The starting design was a nanobody of 113 residues, modelled against a largely helical site on a DUF4296 domain-containing protein from Flavobacterium. Numbering runs sequentially along each chain, without an antibody scheme. All structures and effects on binding described here were computational predictions, not measurements.

Target: MKKIFAFVVLFFAFTMNSFAQQEEVREEIALLAKSDAKEITEYLELGDTELSDFYRLFYYKHDELSKSTNEERKAVISKSVKASIEASITPDKLKKLNTNPKLFKKLTH

Starting binder: DVQLQASGGGSVQAGGSLRLSCVASQNISSLKSMGWYRQVPGSQRERVALILDDVTEYAGSVEGRFTISRDNAKNSIYLQMNNLKPEDSAVYYCRAYLGRIYWGQGTQVTVSS

Computed backbone of the complex, before any changes:
Amino acid sequence: MKKIFAFVVLFFAFTMNSFAQQEEVREEIALLAKSDAKEITEYLELGDTELSDFYRLFYYKHDELSKSTNEERKAVISKSVKASIEASITPDKLKKLNTNPKLFKKLTH
Amino acid sequence: DVQLQASGGGSVQAGGSLRLSCVASQNISSLKSMGWYRQVPGSQRERVALILDDVTEYAGSVEGRFTISRDNAKNSIYLQMNNLKPEDSAVYYCRAYLGRIYWGQGTQVTVSS
């Protein structure tokens, strides 16, 4: 009886700690995505619709990177994000972004 | 695993200044974010300052008074705390993110009125 109680208490404590860590990681992903979206929209002088769309894209990026365990998977994610950025902006905005390769690399990695 | 060592806490009078340091066990240029959090007994930790590569963010209560900075050569971030108030008294923690959250030890800051 007491061993069963101790096991159940340890199990619940373990699961609660895992949920707390996942919550903190999700909050961090949201902050990183928000920062990326703000940076690209301010640099390219884009509006609120683009800010919201880029937030979702960069949330996807950071979420997938946080789950990735190898460099090949990370490279696939980076390529997908780059293609999505290129498809989401006008040619003039893409030309401007390409003049800042440091920012473009940051946004895709 | 990333190890973080925070230091620089102490006691000061209101209006005074302190500089906190946090040294990481690995190259901080590889970390996605770093920051400073604080906690008073009986409350949750609150974010004070965050540095995301070139971007900084601050809690409204410290903006204009606190400055976060990084020095990649020393593998460190800093928190310059100016015009300290009694409500800034707390244990201050360094935090980093690289797929997981890593916490440093706390350093006590005490501001007397």

Binder S33 hydrogen-bonded to target E28, which also formed a salt bridge with binder R95. In CDR3, Y97 lay against target V25, E28 and L32, and I101 against E24. Binder K32, R47 and D53 rested on target L32, L31 and K106, respectively, while binder D54 paired with target K102.

## Variant 1

The predicted effect of Y97H+G99I+R100E on binding was strongly negative. No reliable pose emerged. Binder G99 and R100 had only grazed the target, whereas Y97 had covered target V25, E28 and L32, so shrinking that ring may have contributed.

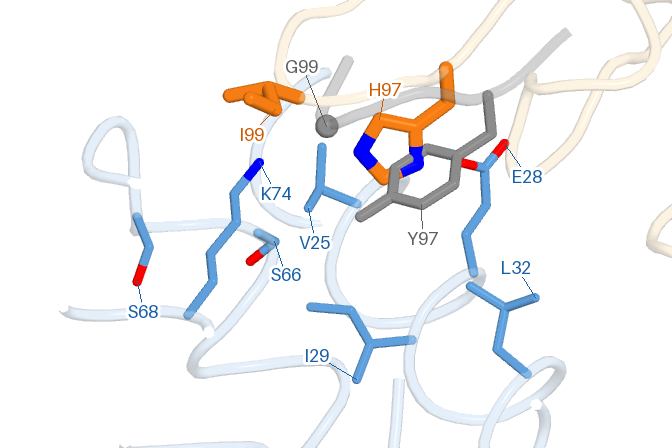
Y97H and G99I near target V25, E28, L32 and S66, with old side chains gray, new ones orange and target residues blue. Throughout, dashed lines are the polar contacts of just the one model drawn; the text counts only contacts that most of the models share.

## Variant 2

With S33K+D54K, the complex was expected to be less stable. Its pose became uncertain. Lysine replaced the small serine bonded to target E28 and reversed the charge facing target K102, either of which could have been costly.

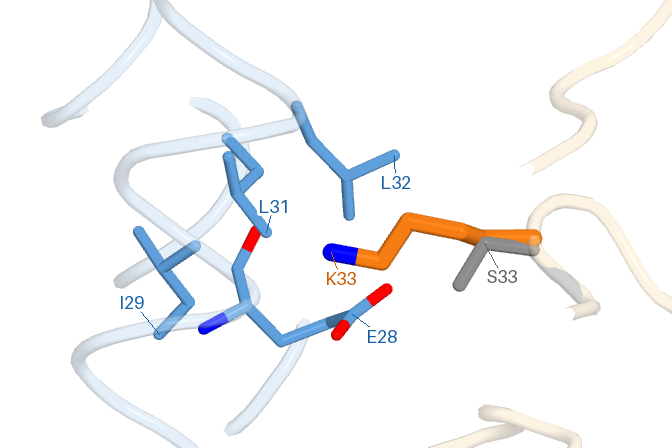
S33K laid onto the parent pose, near target E28, L31 and L32.

## Variant 3

The modelled outcome of L50Y+D54L+Y97L for target engagement was a large loss. The binder could not be placed with confidence. It had given up the acid paired with target K102 and the ring over V25, E28 and L32, while adding bulk near E28 and L31.

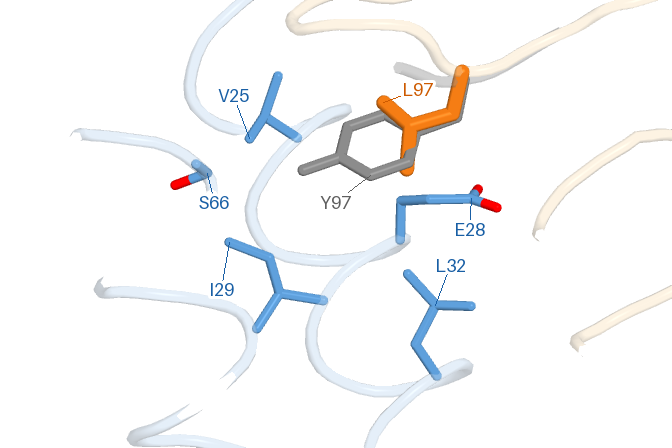
Y97L laid onto the parent pose, near target V25, E28 and L32.

## Variant 4

Given L31I+L98Y+I101V, the binder was predicted to bind better. Binder L98 had lacked a steady partner, but Y98 packed against target T69 and hydrogen-bonded to K74, plausibly helped by its longer reach and hydroxyl. V101 only brushed target Q21 and V25 instead of resting on E24, and position 31 still made no lasting contact.

The pose shifted. Binder Y37 bonded to target E24, and binder K32 met H62, close to the like charge of K61. Binder Y97 left target E28 and L32, and D53 lost its packing on K106. This variant became the parent sequence.

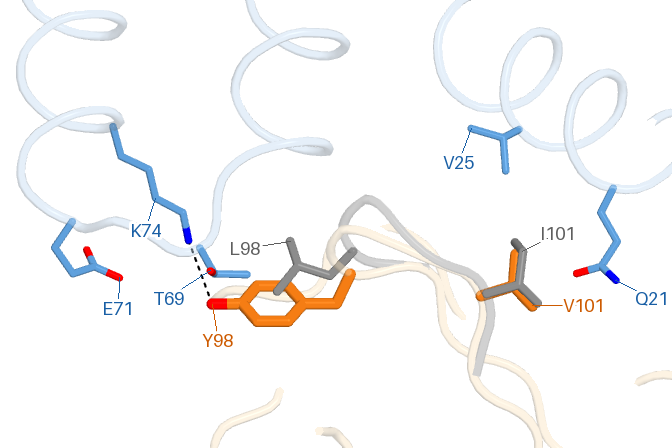
I101V and L98Y, with the old binder laid onto the new pose, near target Q21, V25, T69 and K74.

## Variant 5

Y97S+G99D was predicted to compromise affinity severely. No dependable pose remained. In the parent sequence, Y97 lay on target V25 and S66, and G99 made a backbone-to-backbone hydrogen bond with S66. Serine offers little packing surface, and aspartate may have crowded that close approach.

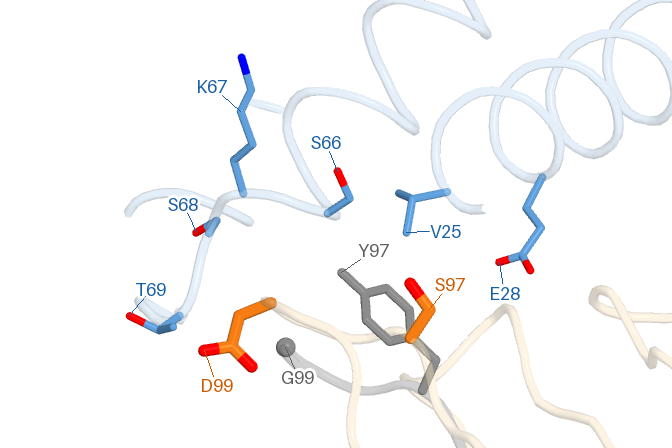
Y97S and G99D near target V25, S66 and K67.

## Variant 6

Once S33H+D54Q+G99A was adopted, predicted binding was much looser. The placement was unresolved. Each substitution altered a polar contact: binder S33 with target E28, G99 with the S66 backbone, and D54 with K106, its partner in the shifted pose. Any relief from neutralizing D54 near acidic target E39 apparently did not compensate.

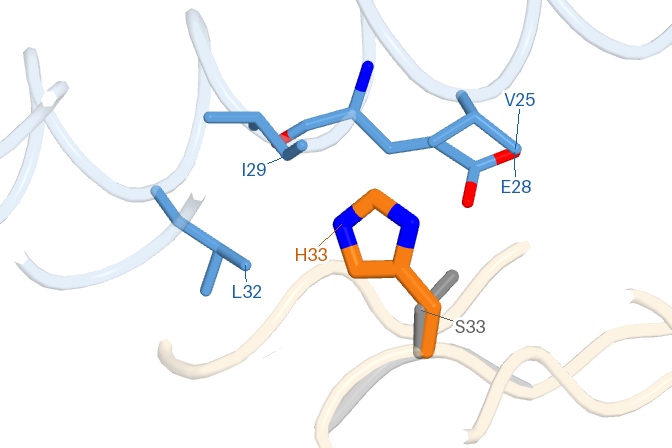
S33H laid onto the parent pose, near target E28 and L32.

## Variant 7

The computed effect of L50I+L52P+V55I on binding was negative. Binder L50 had packed on target E28, which I50 merely skimmed. P52 exchanged leucine's contacts with target E28, L31 and L32 for S35, and I55 reached K38 and E39.

The binder shifted, restoring Y97 to target E28 and L32 but breaking its Y37 bond to E24 and its K32 contact with H62. Proline's backbone constraint may have played a part.

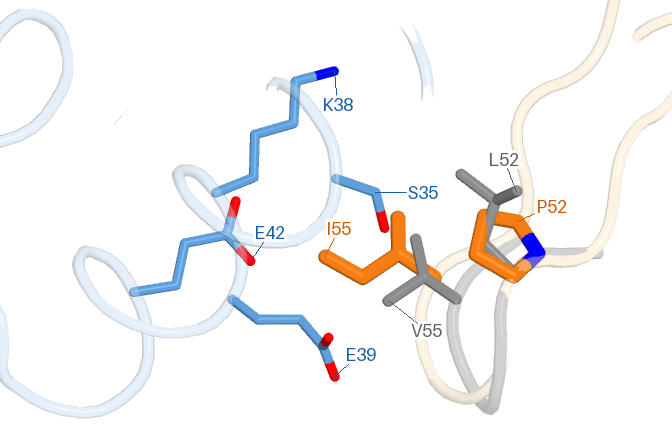
L52P and V55I, with the old binder laid onto the new pose, near target S35, K38 and E39.

## Variant 8

With S30N+D53I+D54S, the modelled complex was far less stable. No clear binding geometry was found. Binder S30 and D53 had made only glancing contacts, leaving the D54 salt bridge to target K106 as the most evident sacrifice.

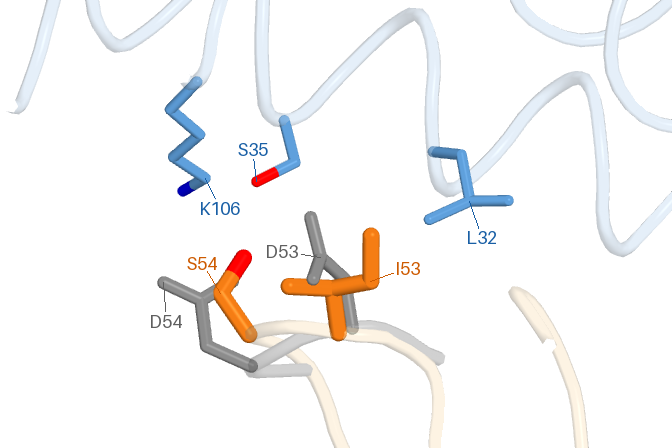
D54S and D53I laid onto the parent pose, near target L32, S35 and K106.

## Variant 9

The predicted outcome of L50V+D54R+Y97I was a heavy loss of engagement. The pose was again unreliable. Arginine put a positive charge where aspartate had paired with target K106, and smaller, branched side chains replaced those packing on target E28, V25 and S66.

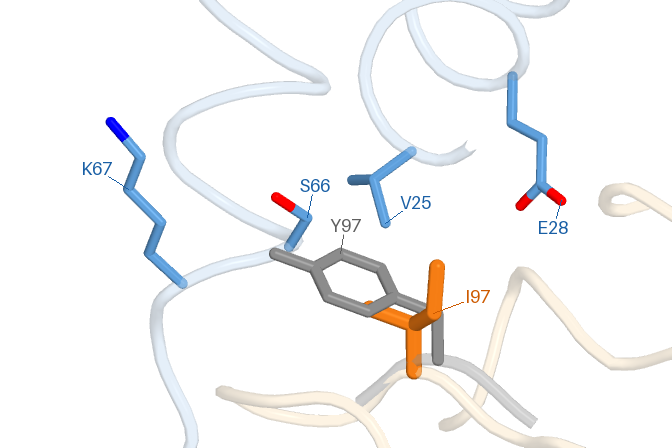
Y97I near target V25, E28 and S66.

## Variant 10

Given K32Q+Y98S, the binder was expected to bind much worse. It found no settled position. Glutamine removed the charge near target K61, but replaced a lysine that packed on H62 and bonded to the H109 backbone. Serine was probably too short to reproduce tyrosine's contacts with target T69 and K74.

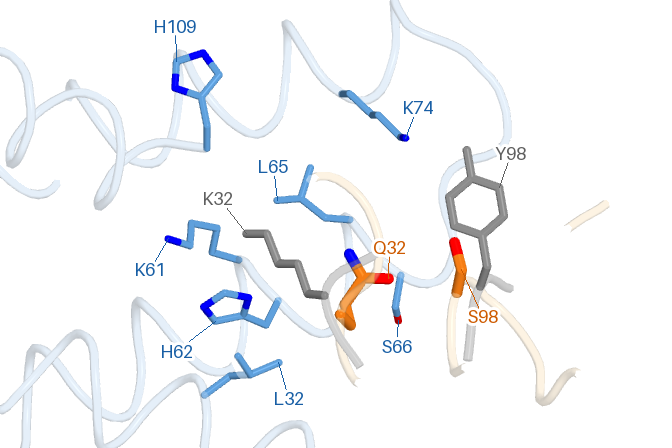
K32Q and Y98S near target K61, H62, K74 and H109.

## Variant 11

K32F+L52A+Y97L was predicted to boost affinity greatly. Where lysine had sat near the like-charged target K61, binder F32 packed against target I29, L32, H62, L65 and S66. A large nonpolar ring plausibly suited this partly hydrophobic patch, although no variant isolated it.

The smaller binder A52 retained only target L32, and L97 only S66. Binder S30 gained a backbone hydrogen bond to target K74 as Y98 lost its bond there, V55 met L32, and W103 bonded to Q21. Y97L had also appeared in variant 3, so it did not decide the outcome alone. This became the parent sequence.

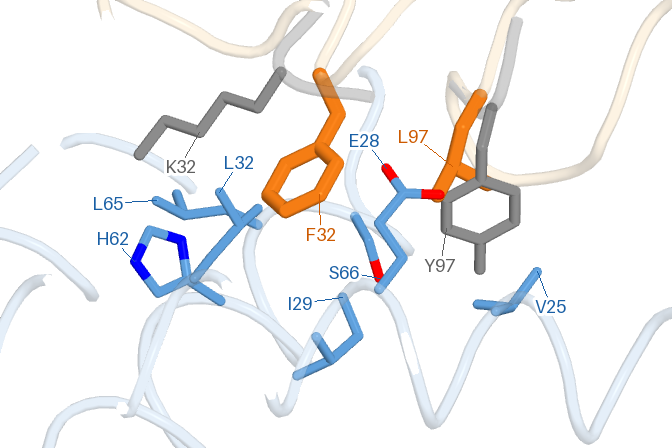
K32F and Y97L near target I29, L32, H62, L65 and S66.

## Variant 12

Once F32L+V101L was adopted, modelled binding loosened sharply. Leucine at binder position 32 kept target L65 and S66 but lost I29, L32 and H62, suggesting that hydrophobicity without the ring's breadth was insufficient. Binder L101 added target V25 to its Q21 contact and R45 paired with E24, without rescuing the variant.

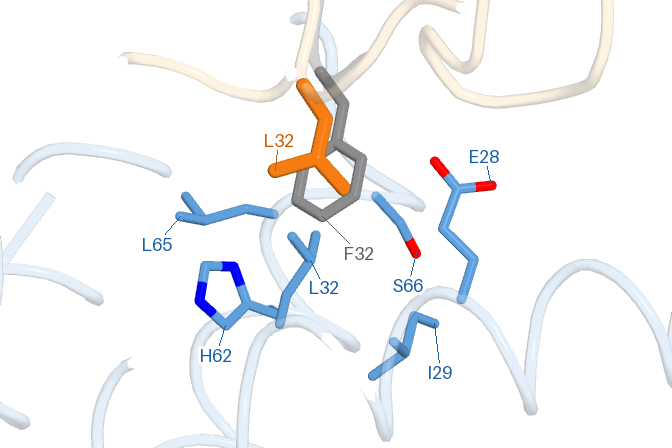
F32L near target I29, L32, H62, L65 and S66.

## Variant 13

The predicted effect of F32I+V101T on binding was strongly negative. No trustworthy pose was obtained. Isoleucine probably could not span the patch that F32 had covered, although the more polar threonine at binder position 101, beside target Q21, may also have mattered.

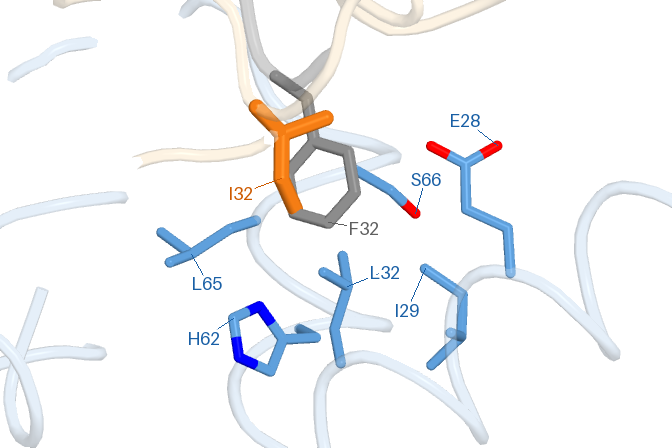
F32I near target I29, L32, H62 and L65.

## Variant 14

With D54E+Y98I, the complex was predicted to be much less stable. Binder E54 kept the charge but lost the salt bridge, only brushing target K102 and K106, so geometry seemed to matter too. I98 still packed on target T69 but lacked tyrosine's hydrogen bond to its backbone. Binder W103 also lost its bond to target Q21.

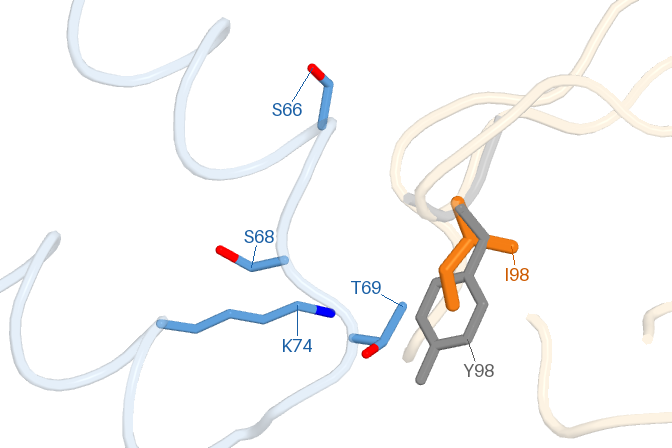
Y98I near target S66, T69 and K74.

## Variant 15

The computed outcome of V55Y+E57K for engagement was an improvement. Binder Y55 kept valine's contact with target L32 and extended to S35. K57 lay on target L31 as glutamate had, and binder R47 gained a salt bridge with E27. The charge reversal may have suited a helix bearing target E24, E27 and E28. Both substitutions entered the parent sequence.

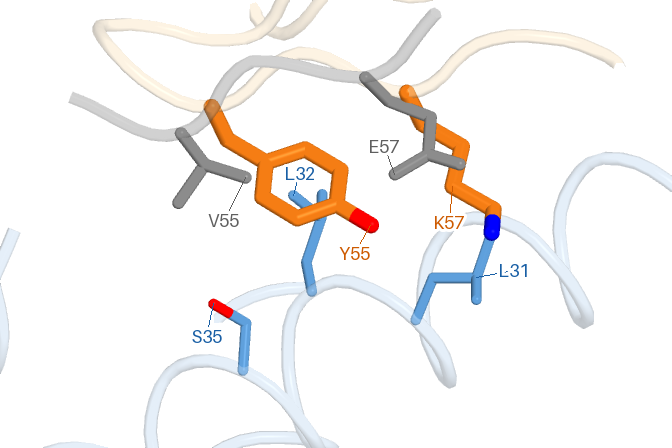
V55Y and E57K near target L31, L32 and S35.

## Variant 16

Given Y55I+V101R, the binder was predicted to bind worse. Binder I55 kept target L32 and S35, while R101 added a hydrogen bond to the Q21 backbone and a salt bridge with E24. The pose shifted: binder R47 paired with target E28, L97 moved from S66 to V25, and W103 lost its bond to Q21. These contacts did not clearly explain the decline.

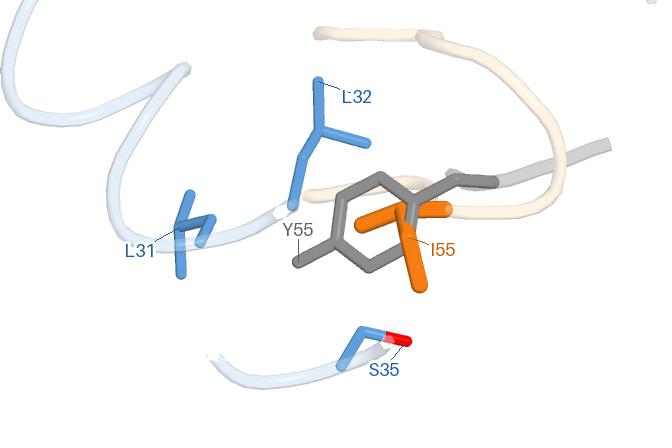
Y55I near target L31, L32 and S35.

## Variant 17

D54T+R95G+R100D was predicted to compromise affinity heavily. Binder T54 and G95 made no steady contacts, erasing the salt bridges to target K106 and E28, a likely cause. The previously free position 100 only grazed target Q21 as aspartate. New contacts of binder R45 with target E24 and L97 with V25 did not compensate.

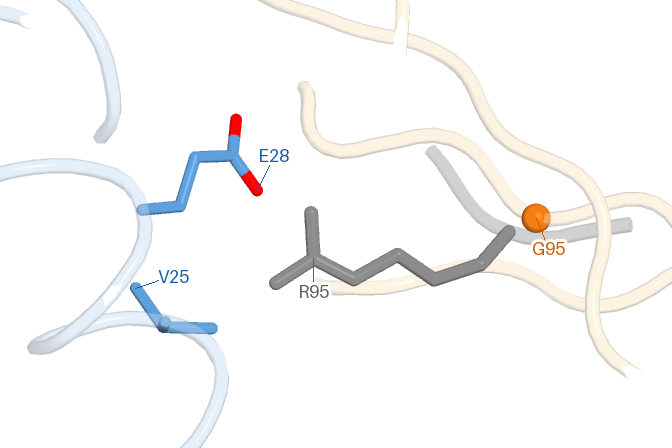
R95G near target V25 and E28.

## What the predictions favored

Variant 15 was the best overall, with a confidently modelled interface and far better predicted binding than the start. It carried L31I+K32F+L52A+V55Y+E57K+Y97L+L98Y+I101V.

Final binder: DVQLQASGGGSVQAGGSLRLSCVASQNISSIFSMGWYRQVPGSQRERVALIADDYTKYAGSVEGRFTISRDNAKNSIYLQMNNLKPEDSAVYYCRALYGRVYWGQGTQVTVSS

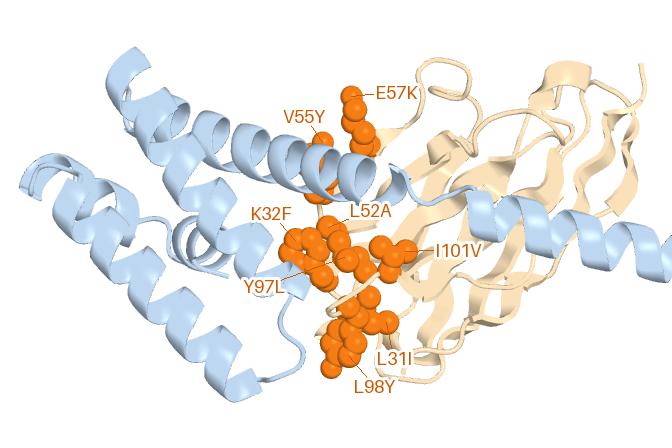
The final complex, with the target pale blue, the binder pale orange and side chains differing from the start as orange spheres.

Substitutions always came in groups, so preferences at single positions remained inferences. The predictions favored a broad aromatic at binder position 32 against target I29, L32, H62, L65 and S66, and tyrosine at 98, able both to pack and to hydrogen-bond at T69. Around target L31 and L32, they favored the combination of binder A52, Y55 and K57. Leucine sufficed at 97 in this setting.

The favored polar contacts were binder S33 and R95 with target E28, R47 with E27, D54 with K106, and G99 with the S66 backbone. Every variant that replaced S33, D54, R95 or G99 fared worse, even one that kept the charge at 54. The predictions argued against disturbing those residues, trading the rings at 32 or 98 for smaller side chains, or seeking extra contacts at 101 at the expense of the existing fit.